# A helical minibinder against a DUF4031 domain-containing protein

The starting design is a 79-residue minibinder that lays its first helix against a DUF4031 domain-containing protein from Pseudomonadota. The structures here are modelled, and every verdict on binding comes from a computed assessment of the interface, not from measurement.

Target: MTVYVDNEQIQWRGKLWCHMVADTLPELHEFAQKLGLRRSWFQDHGQYWHYDITVSKRNMALALGAVPGDKRTIVTCAKKLKEEN

Starting binder: SSAERVLRYAKWLVYILSALEEGGSRRTRRLVRKAKARIRAKARRPGTTLKELDALFMRHLAVINEAQAEDEAASGPPQ

Computed backbone of the complex, before any changes:
Amino acid sequence: MTVYVDNEQIQWRGKLWCHMVADTLPELHEFAQKLGLRRSWFQDHGQYWHYDITVSKRNMALALGAVPGDKRTIVTCAKKLKEEN
Amino acid sequence: SSAERVLRYAKWLVYILSALEEGGSRRTRRLVRKAKARIRAKARRPGTTLKELDALFMRHLAVINEAQAEDEAASGPPQ
């Protein structure tokens, strides 16, 4: 099981946001639950599924074993999550 | 709000397009930059839906994928 987080830090509504994906959807949702993420941060519109997470949650994710991922890794995983679910 | 969701989705679509730009040919990079501009502009128009923005993205993605396939067919291994 591998969870990937980027460090994009997109400004939105007064916070900085990054993306989180995983190898499978069950792994992604289970890890998100451990982080206390809101379900509404899961983005399942279109063909590239992911969570939006704040920088604070990214820090927690890394402490819990998430791996830094580059844009290509994030996009590849996001596409695969849609394709396999 | 709906408008806020559209703007947030546009940022994600631009992120995806940026990943495609990495290591691309000059033609591919130009097509990606055009796509980003069109996505940003569409997202700012009042009344734009997530579905409309996604459809525009998919049209640009198809063009970019075609260009990449043509580049691969026309050349040998990358330098």
């Amino acid at each position: 099981m591998t969870v990937y987080v980027d460090n994009e830090q997109i400004q939105w509504r007064g916070k900085l946001w990054c993306h989180m994906v995983a190898d499978t959807l069950p792994e992604l949702h289970e890890f998100a639950q451990k982080l206390g993420l809101r379900r509404s941060w899961f983005q399942d519109h279109g063909q590239y599924w992911h969570y939006d997470i704040t920088v604070s949650k990214r820090n927690m994710a890394l402490a819990l074993g998430a791996v830094p991922g580059d844009k290509r890794t994030i996009v590849t995983c996001a596409k695969k999550l849609k394709e396999e679910n | 709000s709906s408008a806020e969701r559209v703007l947030r989705y546009a940022k994600w679509l631009v992120y995806i397009l940026s990943a495609l730009e990495e290591g691309g040919s000059r033609r591919t990079r130009r097509l990606v930059r055009k796509a980003k501009a069109r996505i940003r502009a569409k997202a700012r128009r009042p009344g734009t839906t997530l579905k409309e923005l996604d459809a525009l993205f998919m049209r640009h993605l198809a063009v970019i994928n075609e260009a990449q396939a043509e580049d691969e067919a026309a050349s040998g291994p990358p330098q």

The binder's Trp12 and Tyr15 sit midway along the contact, among the target's His19, Tyr48, His50 and helix residues from Lys71 to Ala78. The early turns of helix 1 gather around the target's own Trp12, while helix 3 meets the target loop running from His45 to Tyr48.

Each round alters the best design so far, called the parent. All changes are in the binder.

## The middle of helix 1 and its neighbors

What does W12Q/D54Q do? The binder's Trp12 rests against the target's His19, Tyr48, His50, Ile74 and Ala78 and hydrogen-bonds to the Tyr48 backbone, while Asp54 grazes the target's Gly46. The variant is a far poorer predicted binder, with no reliable placement on the target. Glutamine can hydrogen-bond but lacks the broad indole face, which is the likelier loss of the two.

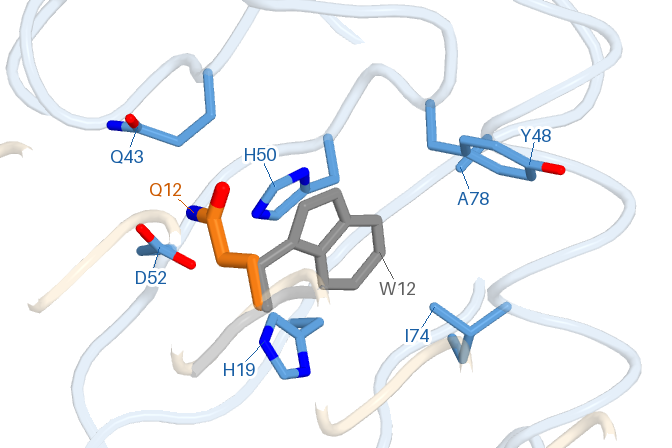
W12Q laid onto the parent's pose near the target's His19, Tyr48 and His50, with the old side chain gray, the new one orange and target residues blue. Throughout, dashed lines are the polar contacts of just the one model drawn; the text follows the consensus of the predictions, so the two can differ.

How does E4Y/Y15S fare? Glu4 touches the target's Trp12. Tyr15 hydrogen-bonds to the target's Asp6 and also contacts its Glu8, His19, Lys71, Ile74 and Val75. The pair is expected to reduce affinity sharply, and the binding mode becomes uncertain. Serine keeps a hydroxyl but probably cannot reach Asp6 or fill the ring's space, though Tyr4 may contribute too.

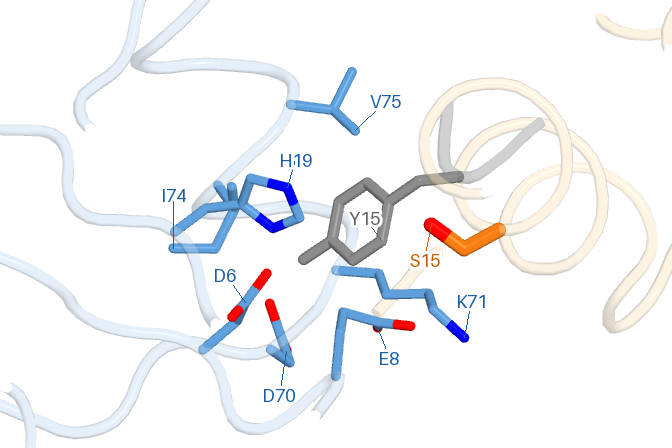
Y15S, with the target's Asp6, Glu8, His19 and Lys71.

What follows from W12N/I16L? The binder's Trp12 occupies its pocket, and Ile16 lies beside it against the target's Tyr48 and Val75. These changes are computed to be highly unfavorable, leaving no dependable model of the complex. Asparagine's small polar group seems a poor substitute for indole, and any separate effect of leucine is hidden.

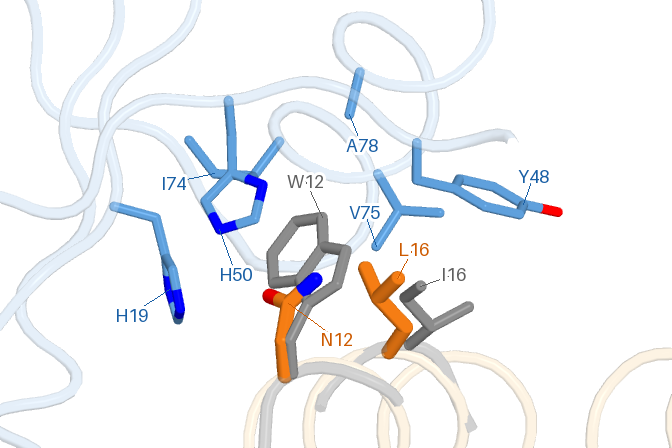
W12N/I16L overlaid on the parent's pose, near the target's Tyr48, His50 and Val75.

What about K11R/I16L? Lys11 leans on the target's Trp12, and Ile16 on its Tyr48 and Val75. A much weaker binder is expected, and its position is unresolved. Charge and hydrophobicity are both preserved, so side-chain shape may matter here, but either change could be responsible.

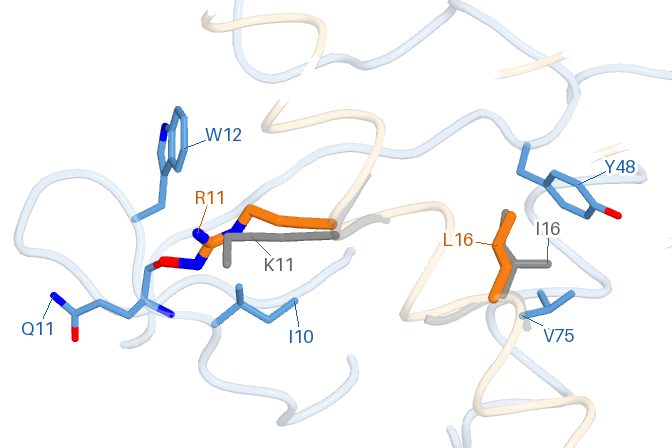
K11R/I16L, with the target's Ile10, Trp12, Tyr48 and Val75.

Where does R8K/S18M/D54Y lead? Arg8 contacts the target's Trp12, Ser18 its Lys71, and Asp54 just reaches its Gly46. The combination is predicted to be very harmful, with no trustworthy docking. Extra bulk at 18 or 54 could crowd the interface, although the three effects cannot be separated.

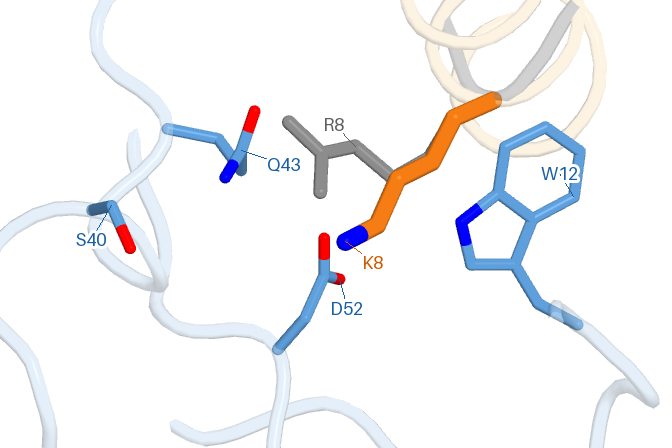
R8K superposed on the parent's pose, near the target's Trp12 and Asp52.

How does the design respond to R5S/W12H? Arg5 has no lasting contact, whereas the binder's Trp12 touches five target residues. This is a much poorer predicted binder, again without a settled pose. Histidine is aromatic but smaller and more polar than tryptophan. All three replacements at 12 are consistent with a need for the large ring, though each comes with a second change.

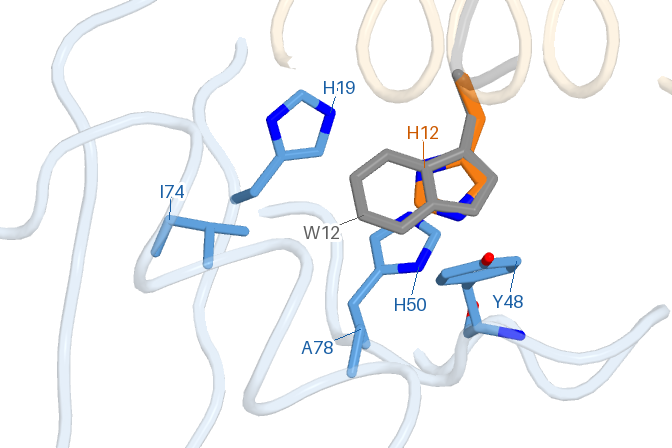
W12H placed on the parent's pose, among the target's His19, Tyr48, His50 and Ile74.

## Around the target's Trp12, His45 and Asp6

What comes of R8M/K51E? Arg8 lies on the target's Trp12, and Lys51 in helix 3 makes no steady contact. The pair is computed to be favorable and becomes the parent. Met8 keeps the Trp12 contact, and Glu51 now meets the target's His45. An uncharged, flexible chain may suit the indole surface, and glutamate may suit the histidine, but neither is tested alone.

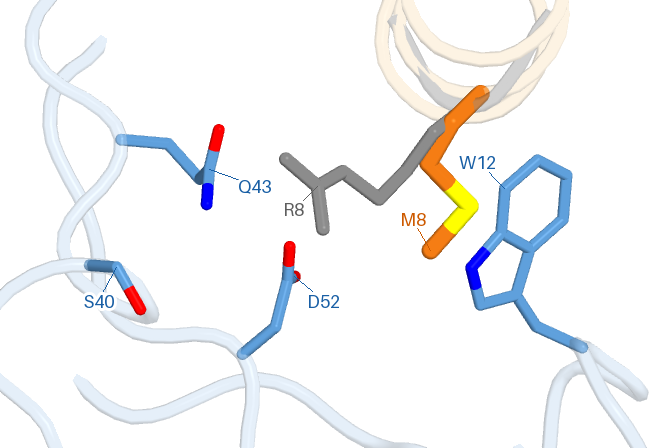
R8M, with the target's Trp12, Gln43 and Asp52.

What is the effect of Y15Q/E51D? Tyr15 bridges the target's Asp6 and its helix, while Glu51 touches its His45. Affinity is expected to fall steeply, and no convincing arrangement emerges. As with serine, a polar group without the ring probably cannot replace tyrosine, though the shorter acid at 51 could share the blame.

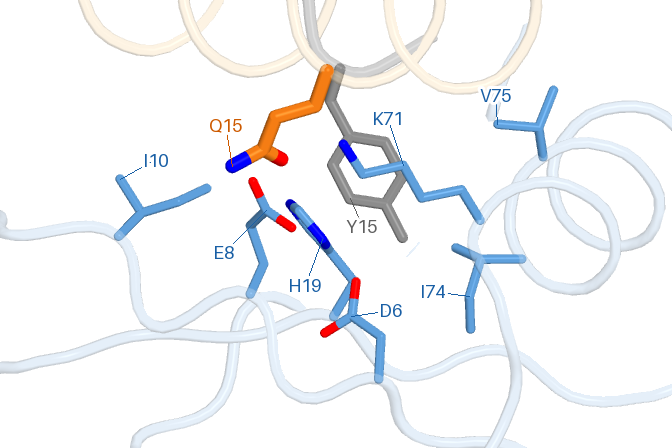
Y15Q laid onto the parent's pose, near the target's Asp6, His19, Lys71 and Ile74.

What does R5E do by itself? Arg5 has no regular partner on the target. The change is predicted to be helpful and is carried forward. Glu5 only brushes the target's Trp12, but its neighbors gain: Glu4 forms a backbone hydrogen bond with that tryptophan and contacts the target's Arg13, and Met8 reaches the target's Trp17. Reversing the charge may let this arginine-rich helix settle closer to Arg13, and acidic residues generally stabilize the beginning of a helix.

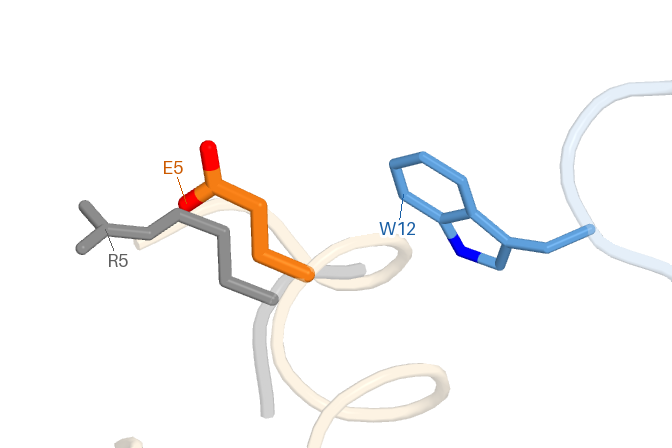
R5E beside the target's Trp12.

## The binder's tail

What happens with A74E/P77G? Ala74 ends helix 3 and Pro77 lies in the loop beyond, neither in steady contact with the target. The variant is expected to be a much stronger binder and takes over as the parent. Glu74 and Gly77 make no steady contacts either, so the interface offers no explanation for this large gain.

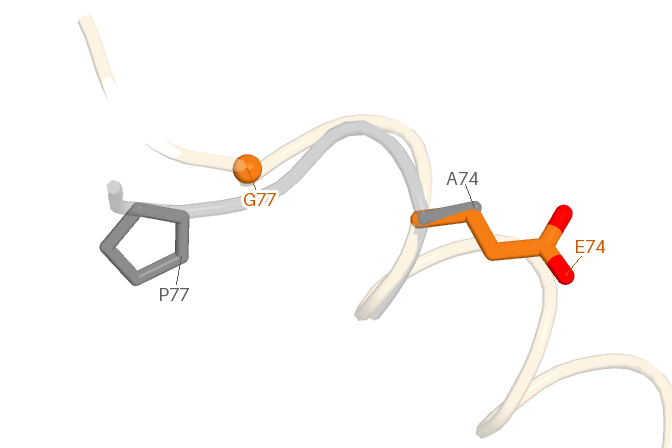
A74E/P77G, with no target residue near enough to be drawn.

## The early turns of helix 1

How does M8P turn out? In the current parent, Met8 nestles against the target's Trp12, Trp17 and Asp52. The change is computed to be strongly unfavorable. Pro8 retains only the Trp12 contact, and Glu4 stops packing against that residue, although Lys11 gains a hydrogen bond to the target's Gln11 backbone. Proline lacks methionine's reach and probably distorts the helix as well.

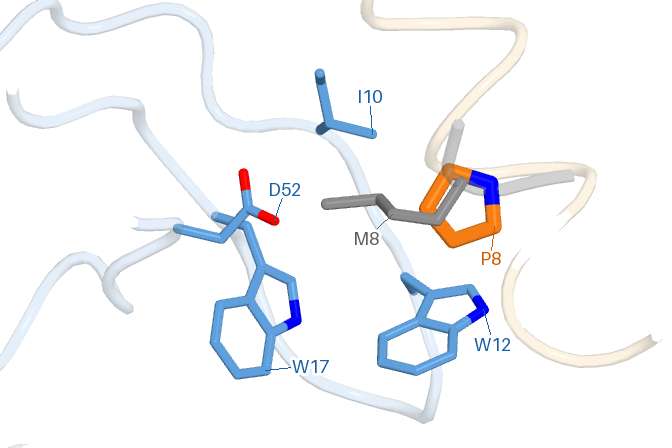
M8P, with the target's Ile10, Trp12, Trp17 and Asp52.

And M8R/K11R? Met8 has the same three partners, and Lys11 now rests on the target's Ile10. The result is a far poorer predicted binder. Arg8 forms a salt bridge with the target's Asp52 and still touches its Trp12, but misses Trp17. Arg11 only skims the target's Ile10, Gln11 and Trp12, and Glu4 loses its backbone hydrogen bond and its packing on the target's Arg13. One new salt bridge apparently cannot offset the looser fit, whichever arginine causes it.

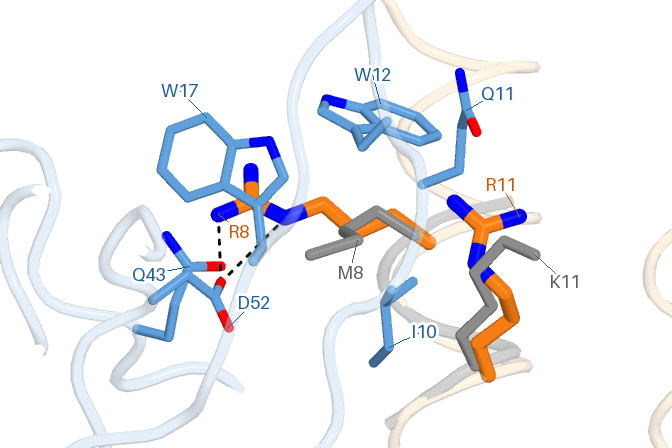
M8R/K11R, with the target's Ile10, Trp12, Trp17 and Asp52.

What does E4D bring? Glu4 packs against the target's Trp12 and Arg13, with a backbone hydrogen bond to the first and a salt bridge to the second. The change is predicted to be harmless but no real help, so the parent stays. Asp4 loses the packing on Arg13 yet keeps both polar links, suggesting that either acid is long enough.

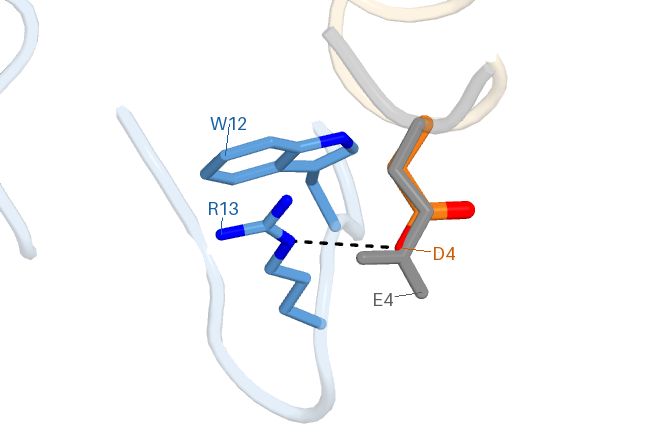
E4D beside the target's Trp12 and Arg13.

## The rim of the interface

How does S18W play out? Ser18 sits against the target's Lys71. This single change is expected to reduce affinity greatly, and the binder has no well-defined place on the target. Tryptophan can stack on lysine, but here there is probably too little room, a reading that also fits the earlier variant with Met18.

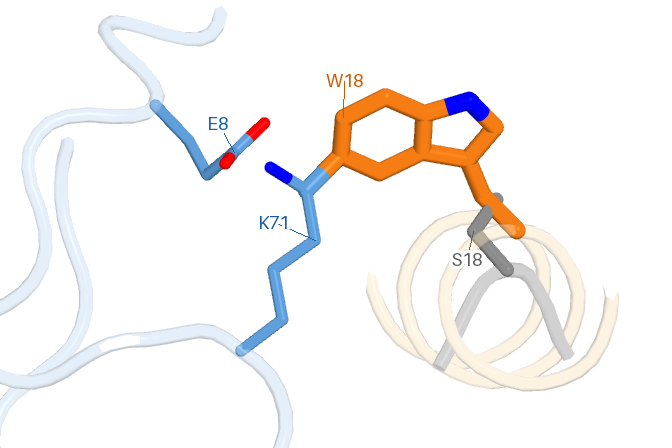
S18W, with the target's Glu8 and Lys71.

What results from E4D/G24A/M58E? Glu4 engages the target's Trp12 and Arg13, Gly24 lies in a loop without steady contact, and Met58 touches the target's Gln47. Together the changes are expected to enhance affinity, and they give the new parent. Asp4 holds all of glutamate's contacts, Ala24 makes none, and Glu58 only grazes Gln47. The binder's Asp54 gains a hydrogen bond to the target's His45, which may account for the benefit. Since E4D alone is neutral, the other two changes are the likelier source.

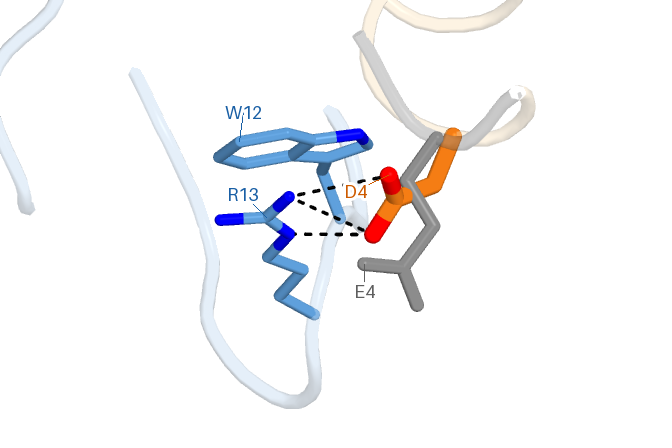
E4D, with the target's Trp12 and Arg13.

What does L50N/E51R do to the outcome? Leu50 lies against the target's His45, which Glu51 now touches only lightly. Predicted binding is about the same, and the parent is retained. Asn50 and Arg51 reproduce those contacts, so this edge seems tolerant of different chemistry. That also casts some doubt on Glu51's part in the earlier gain.

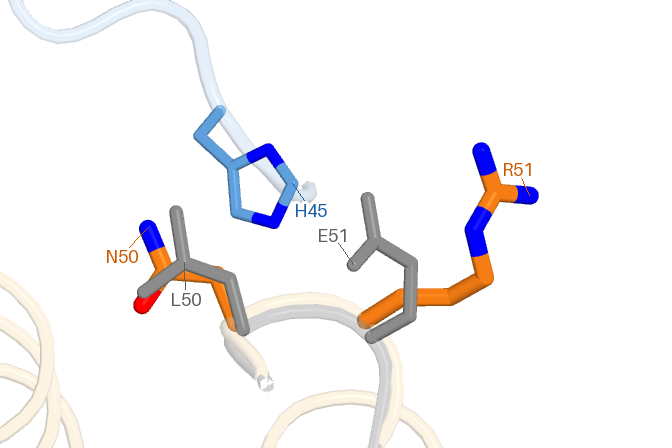
L50N/E51R beside the target's His45.

How do things go with A19Y/E22Y? The binder's Ala19 contacts the target's Lys71 and Val75, and Glu22 forms a salt bridge with its Arg72. The variant is expected to be a weaker binder. Tyr19 keeps alanine's partners and adds Arg72, but Tyr22 has no steady contact. The lost charge pair may outweigh the added packing, or the ring at 19 may itself fit poorly.

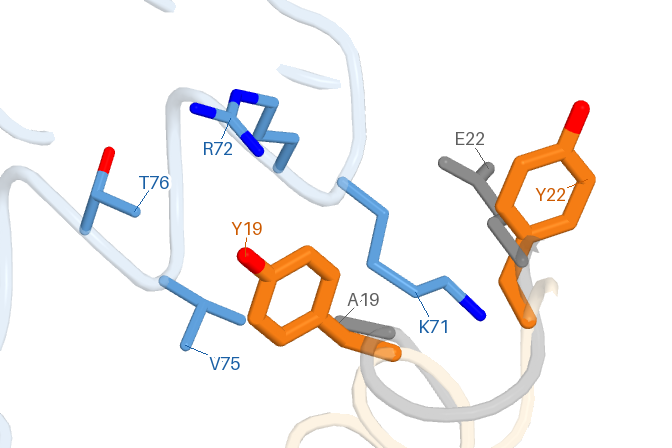
A19Y/E22Y, with the target's Lys71, Arg72 and Val75.

## What this target wants from a binder

The best design carries E4D/R5E/R8M/G24A/K51E/M58E/A74E/P77G. It is a far better predicted binder than the start, and its interface is modelled with confidence.

Final binder: SSADEVLMYAKWLVYILSALEEGASRRTRRLVRKAKARIRAKARRPGTTLEELDALFERHLAVINEAQAEDEAESGGPQ

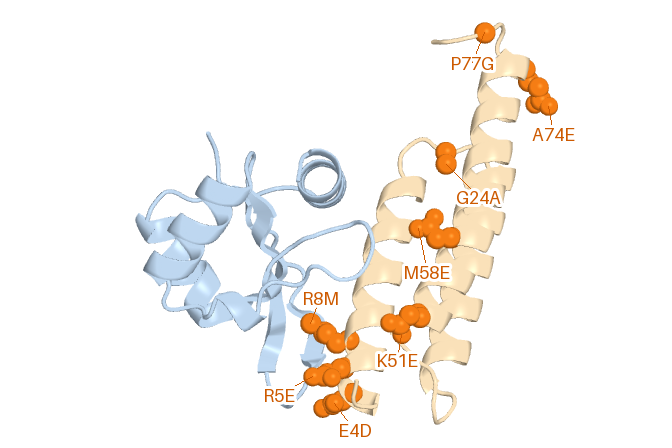
The whole final complex, with the target pale blue, the binder pale orange and side chains that differ from the start as orange spheres.

The predictions favor keeping two large aromatics on binder helix 1: Trp12 in the pocket by the target's Tyr48 and His50, and Tyr15 reaching the target's Asp6. They also favor leaving the binder's Lys11 and Ile16 alone, though these are only changed in combination. Methionine at 8 suits the target's Trp12 and Trp17, with either acid at 4 for its Arg13 and glutamate preferred over arginine at 5.

At the rim, the models favor a small residue at 18, and Ala19 together with Glu22, which pairs with the target's Arg72. The binder's Tyr9, Leu50 and Asp54 meet the target's His45, and Phe57 its Tyr48, with some freedom at 50 and 51. Glu74 with Gly77 is favored for reasons the contacts do not reveal.

The predictions argue against smaller polar residues at binder positions 12 and 15, proline at 8, arginines together at 8 and 11, bulk at 18, and paired tyrosines at 19 and 22.